The target was the co-chaperonin GroES.

Target sequence: MKLRPLHDRVVIRRSEEETKTAGGIVLPGSAAEKPNRGEVVAVGTGRVLDNGEVRALAVKVGDKVVFGPYSGSNTVKVDGEDLLVMSENEILAVVEA

Starting minibinder sequence: MEELYREGMRTFDRYAEEEVLRPLARRWRAEFERYYREALEALRENPNPDVLRFYYQNMHEHLTRHVRVFRRLLERERERRRAAGGHQ

All structures and binding effects described here were computed, not measured.

The first variant carried p.Arg65Ile in the binder's third helix, where the arginine had rested against target His7. With this mutation, the binder was predicted to hold the target more firmly. Isoleucine kept the His7 contact and added target Val48, suggesting that a compact, branched hydrocarbon suited this patch better than a long, charged chain. The variant became the running best.

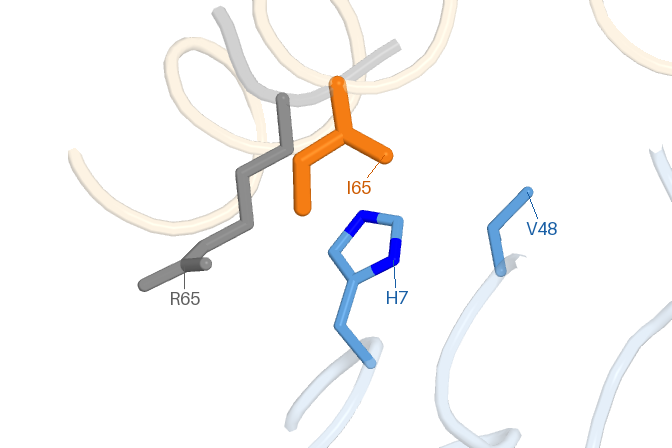
Binder p.Arg65Ile beside target His7 and Val48, with the old side chain gray, the new one orange and target residues blue. Each close-up shows one of several predicted models, with close polar atoms joined by dashes; some don't hold up in repeat predictions, and the text doesn't count them.

In p.Asn58Lys/p.Arg76Gln, both mutations lay in the third helix. Asn58 had touched target Pro5 and Leu6 and hydrogen-bonded to the Leu6 backbone, while Arg76 had met target Asp50 and bonded to its backbone. Judged against the running best, the pair conferred greatly diminished predicted binding. No reliable complex emerged, and the variant was dropped. Either backbone bond might have been disrupted.

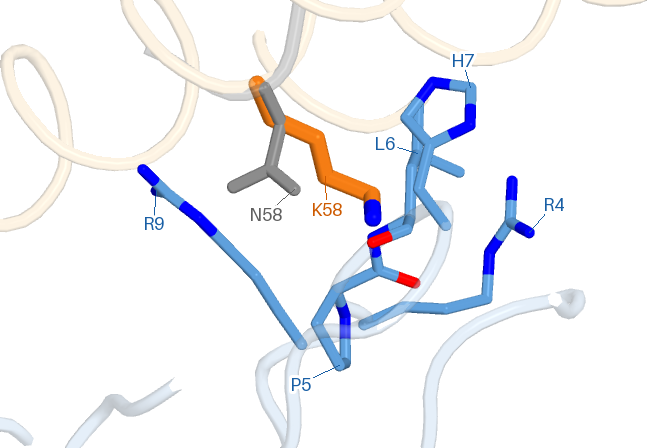
Binder p.Asn58Lys laid onto the earlier design's pose, near target Arg4, Pro5, Leu6, His7 and Arg9.

The mutation p.Glu38Tyr replaced a second-helix glutamate that lay against target Arg4 and formed a salt bridge with it. The modelled complex was likely looser than with the running best. Tyrosine still touched Arg4 and hydrogen-bonded to the backbone of target Lys2, and binder Tyr55 gained a bond to the Arg4 backbone. These gains apparently did not repay the lost charge pair and binder Arg72's lost packing against target Asp50. Glu38 stayed.

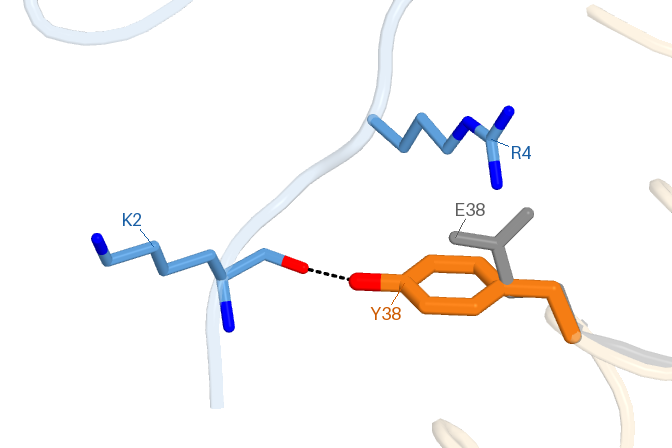
Binder p.Glu38Tyr with target Lys2 and Arg4.

Next came p.Phe54Trp/p.Arg76Asp. Phe54, in the third helix, had nestled among target Leu3, Arg4, Pro5, Val11, Val76 and Val85, and Arg76 had engaged target Asp50. Much weaker binding was computed for the pair, which was discarded. The binder could not be placed with confidence. Tryptophan may have been too large for the site, or the new aspartate may have repelled target Asp50.

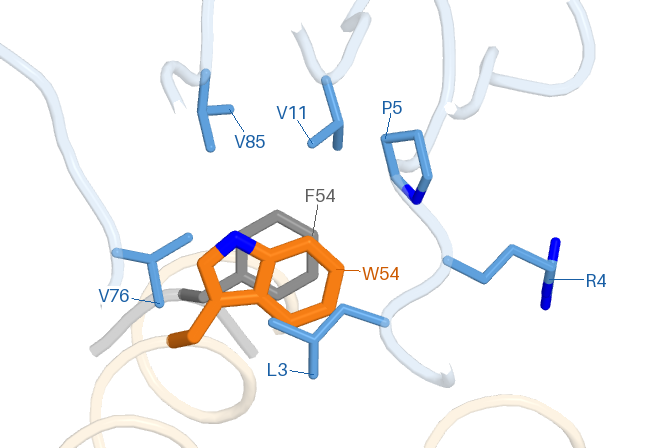
Binder p.Phe54Trp among target Leu3, Arg4, Pro5, Val11, Val76 and Val85.

The variant p.Tyr35Phe/p.Val69Ile altered the second and third helices. Tyr35 had leaned on target Arg4 and Leu6 and hydrogen-bonded to the Arg4 backbone; Val69 had touched target Asp50. With both mutations, the binder was predicted to hold the target far less firmly. Its position became uncertain, and neither was kept. Removing the tyrosine hydroxyl was a plausible cause, although crowding by isoleucine could not be excluded.

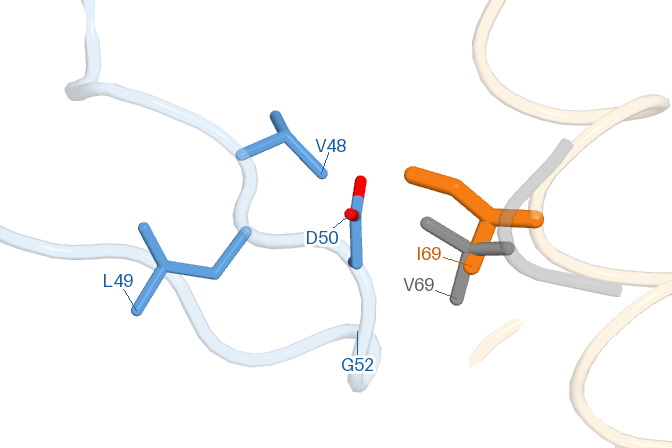
Binder p.Val69Ile near target Val48, Leu49, Asp50 and Gly52.

In p.Phe12Tyr/p.Asn58Gln, first-helix Phe12 had made no lasting contact with the target, whereas Asn58 had met target Pro5 and Leu6 and bonded to the Leu6 backbone. Relative to the running best, the pair conferred improved predicted binding and was carried forward. Tyr12 likewise formed no persistent contact. Gln58 gave up Pro5 but kept Leu6 and the backbone bond. Elsewhere, binder His62 gained a hydrogen bond to target His7, binder Glu61 no longer lay close to the like-charged target Asp8, and binder Phe54 lost target Val11. The longer amide may have allowed a better seating, but neither mutation was tested alone.

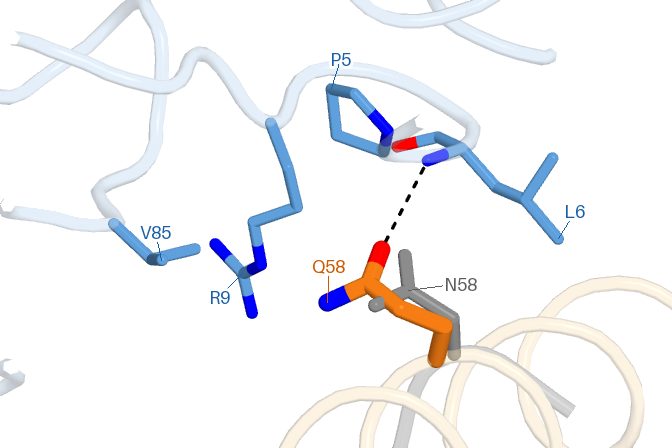
Binder p.Asn58Gln with target Pro5, Leu6, Arg9 and Val85.

The mutation p.Ile65Tyr put an aromatic ring where isoleucine had bridged target His7 and Val48. The predicted complex was likely looser than with the running best. Tyrosine reached only His7, and binder His62 lost its hydrogen bond to that residue, though binder Gln58 picked up target Pro5. The ring probably fitted this patch less snugly, and Ile65 was retained.

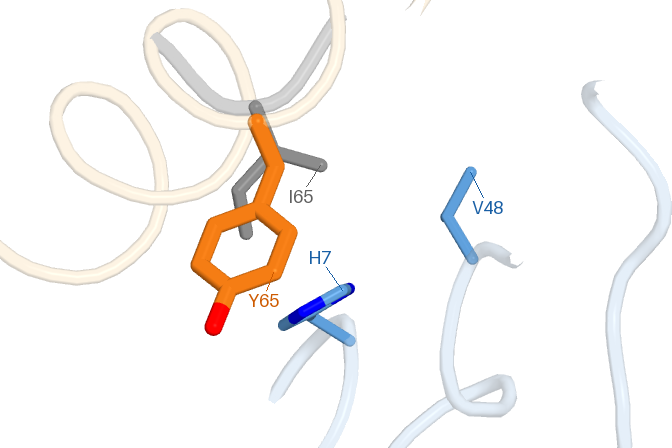
Binder p.Ile65Tyr beside target His7 and Val48.

The mutation p.Tyr55Glu changed a third-helix residue that had only grazed target Met1, Lys2 and Arg4. The computation gave much weaker binding, and Tyr55 stayed. No dependable arrangement of the two proteins was found. Such light contacts did not explain the loss; the ring may have supported the binder's own fold or its neighbours at the interface.

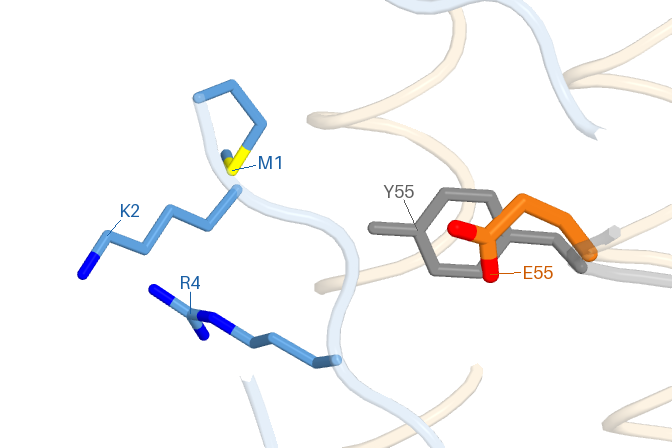
Binder p.Tyr55Glu near target Met1, Lys2 and Arg4.

In p.Phe54Ala/p.Leu73Met, two third-helix residues changed: Phe54, then contacting target Leu3, Arg4, Pro5, Val76 and Val85, and Leu73, which lay against target Asn51. With this pair, the binder held the target much less firmly in the prediction. The variant found no convincing docking position and was set aside. Alanine would probably have left the hydrophobic site unfilled, although methionine's share was unknown.

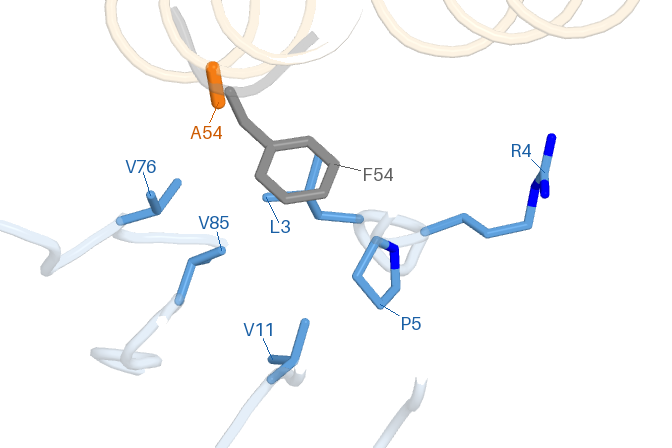
Binder p.Phe54Ala among target Leu3, Arg4, Pro5, Val11, Val76 and Val85.

The single mutation p.Phe54Glu exchanged the same ring, with the same target neighbours, for a carboxylate. Compared with the running best, it conferred sharply diminished predicted binding, and phenylalanine remained. The binding mode was unresolved. Here the effect belonged to position 54 alone, and likely reflected both lost packing and the cost of burying a charge among nonpolar side chains.

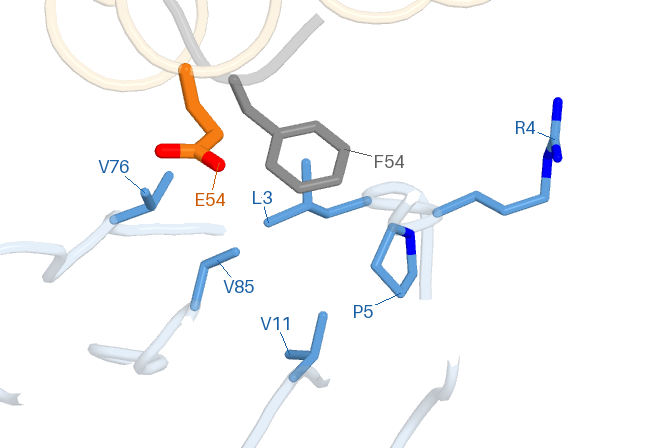
Binder p.Phe54Glu among target Leu3, Arg4, Pro5, Val11, Val76 and Val85.

The variant p.Arg27Val/p.Ile65Thr changed second-helix Arg27, which had no regular partner on the target, and the isoleucine touching target His7 and Val48. Its modelled complex was likely far looser than with the running best, so it was abandoned. Val27 also lacked a partner, while Thr65 kept both contacts. Binder Arg68 gained a salt bridge to target Asp50, but binder Glu38 stopped packing against target Arg4, and the bond from binder His62 to target His7 vanished. Threonine's smaller, more polar side chain may have packed poorly, or valine may have disturbed its helix.

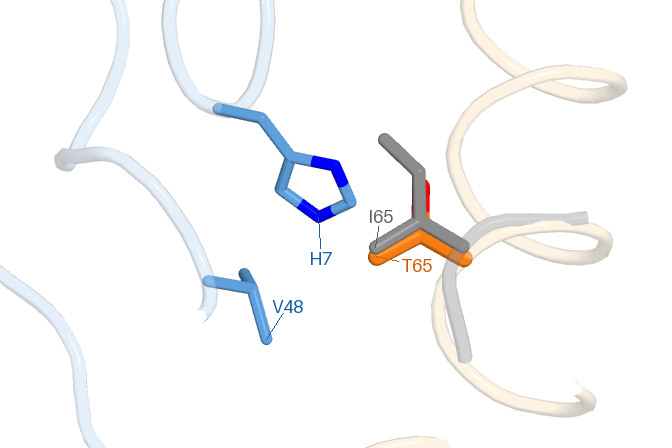
Binder p.Ile65Thr beside target His7 and Val48.

The mutation p.Tyr35Asn shortened the residue that had covered target Arg4 and Leu6 and bonded to the Arg4 backbone. Far weaker binding was computed, and Tyr35 was kept. No trustworthy complex was obtained. Asparagine can form hydrogen bonds but presumably lacked the reach and packing surface. Together with the earlier phenylalanine variant, this suggested that both ring and hydroxyl mattered.

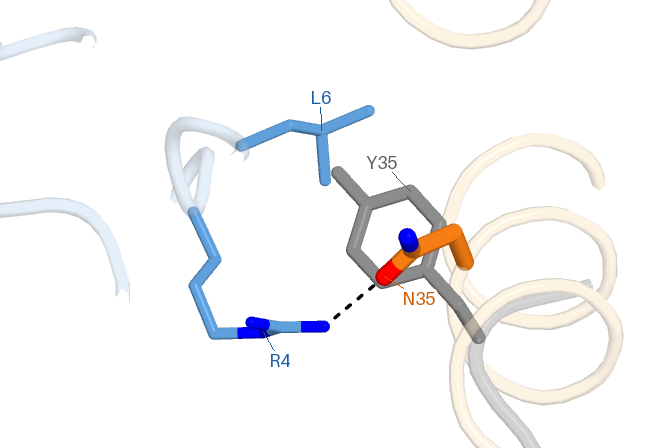
Binder p.Tyr35Asn with target Arg4 and Leu6.

In p.Asn46Trp/p.Tyr55Ser, Asn46 had touched target Met1 from the loop before the third helix, and Tyr55 had brushed target Met1, Lys2 and Arg4. With these mutations, the binder was expected to hold the target far less firmly, and both were rejected. Trp46 left Met1 for target Lys2, Val78 and Asp79, hydrogen-bonding to the last, while Ser55 made no sustained contact. Binder Asp50 now packed against target Lys77 but approached the like-charged target Asp82, and binder Glu38 lost its packing on target Arg4. The new contacts may have come with a poorer fit, and losing Tyr55 may again have been costly.

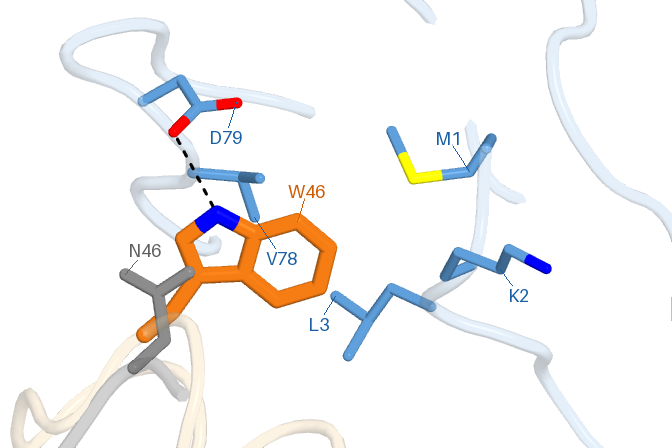
Binder p.Asn46Trp near target Met1, Lys2, Leu3, Val78 and Asp79.

The variant p.Val51Asp/p.Ile65Leu changed third-helix Val51, which had rested on target Met1, and Ile65, which had met target His7 and Val48. Set against the running best, it conferred greatly diminished predicted binding and went no further. The binder's placement was too uncertain to assign contacts. A charge beside the nonpolar methionine seemed the harsher change, but leucine's different branching could also have mattered.

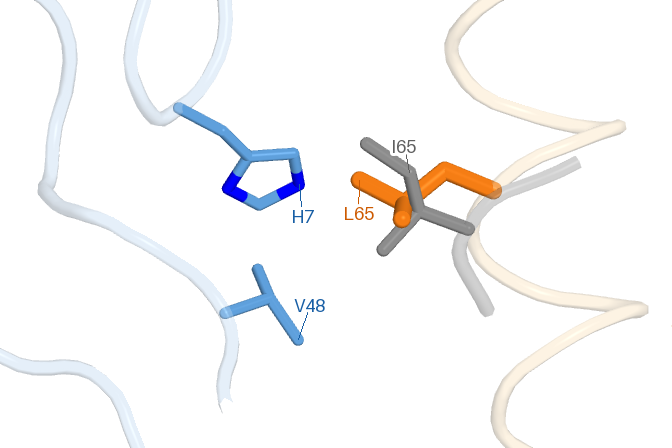
Binder p.Ile65Leu beside target His7 and Val48.

The mutation p.His62Phe replaced a third-helix histidine that had touched target Leu6 and His7 and hydrogen-bonded to His7. The predicted complex was likely about as tight as with the running best. Phenylalanine contacted only Leu6, so the His7 bond appeared dispensable, or was offset by better nonpolar packing. The running best was unchanged.

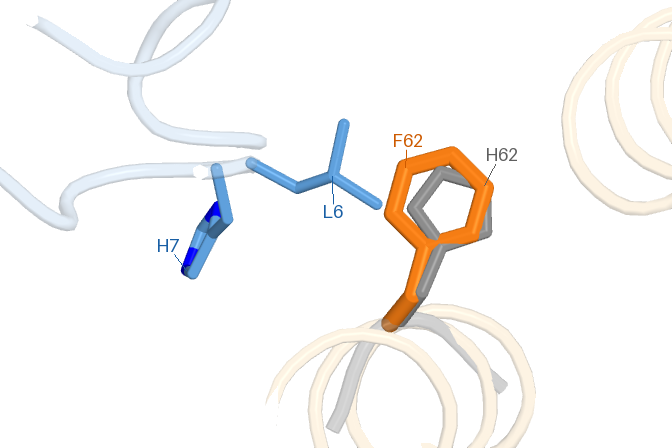
Binder p.His62Phe with target Leu6 and His7.

In p.Asn46Ala/p.His62Glu, the loop asparagine against target Met1 changed along with the histidine against target Leu6 and His7. Tighter binding was computed, and this variant became the running best. Ala46 still touched Met1, and Glu62 lay against Leu6 and His7 without the hydrogen bond. The contacts did not explain the gain. Alanine may have suited the methionine, or glutamate the basic residues along this stretch of target, but the effects were not separated.

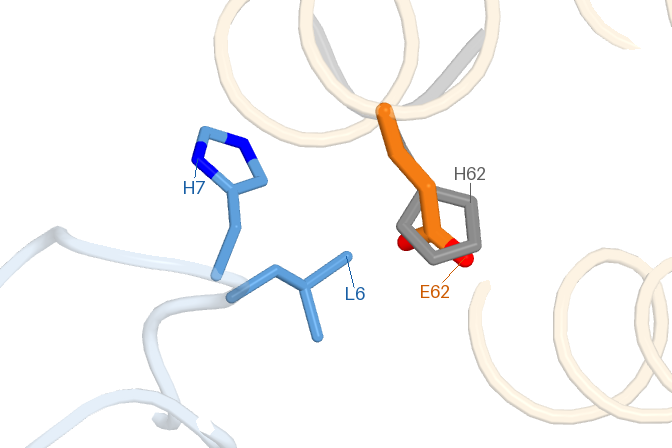
Binder p.His62Glu with target Leu6 and His7.

The variant p.Val51Met/p.Gln58Leu altered the valine touching target Met1 and the glutamine that lay against target Leu6 and bonded to its backbone. With this pair, the binder was predicted to hold the target much less firmly, and it was not adopted. Met51 shifted to target Leu3. Leu58 touched target Pro5, Leu6 and Arg9, but its side chain could not form a hydrogen bond, and binder Phe54 lost target Pro5. Added nonpolar contact probably could not replace the backbone bond, though methionine may also have contributed.

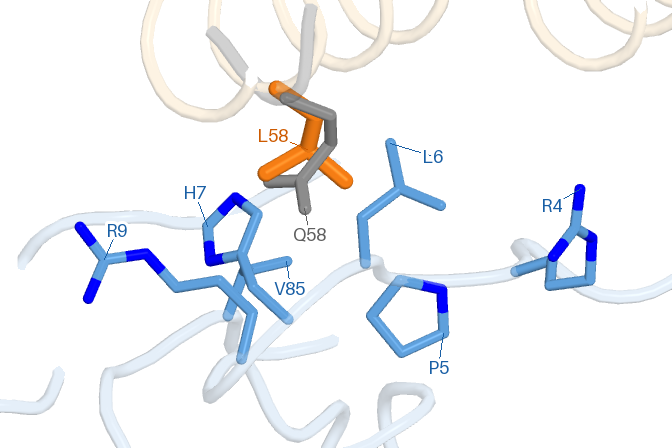
Binder p.Gln58Leu near target Arg4, Pro5, Leu6, His7, Arg9 and Val85.

The best design overall carried p.Phe12Tyr/p.Asn46Ala/p.Asn58Gln/p.His62Glu/p.Arg65Ile. Its interface was confidently modelled, and its predicted binding was far better than that of the starting design.

Final sequence: MEELYREGMRTYDRYAEEEVLRPLARRWRAEFERYYREALEALREAPNPDVLRFYYQQMHEELTIHVRVFRRLLERERERRRAAGGHQ

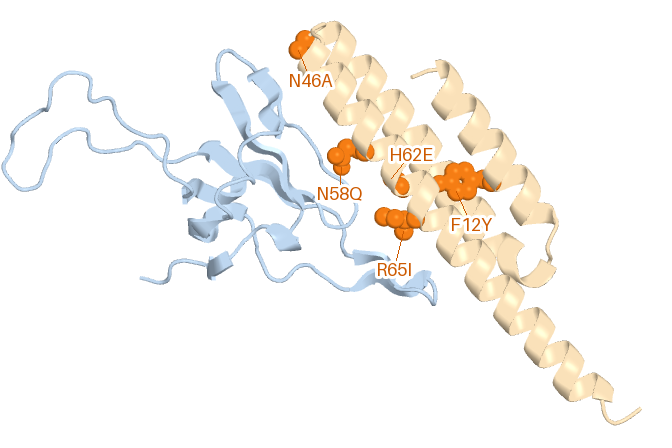
The final complex, with the target pale blue, the binder pale orange and side chains that differ from the start shown as orange spheres.

The predictions favored a binder that gripped the target's N-terminal stretch through both packing and backbone hydrogen bonds. On the binder, they favored phenylalanine at 54 against target Leu3, Pro5, Val76 and Val85, tyrosine at 35 for the target Arg4 backbone, and glutamate at 38 for that arginine's charge. An amide at 58, glutamine in the best design, served the target Leu6 backbone, while isoleucine at 65 spanned target His7 and Val48. Tyr55 was worth keeping despite its light contacts. Small nonpolar residues at binder positions 46 and 51 suited target Met1, although that evidence came from paired mutations, and position 62 accepted varied chemistry. The salt bridges from binder Glu61 to target Arg9 and binder Arg72 to target Asp50 persisted but were not tested directly.

The predictions disfavored negative charge at binder positions 54 and 55, shortening Tyr35, and aromatic bulk at 38 or 65. Less certainly, they argued against resizing Phe54, removing the amide at 58 or replacing Arg76. Extra contacts did not help in variants that also gave up a salt bridge or a backbone hydrogen bond.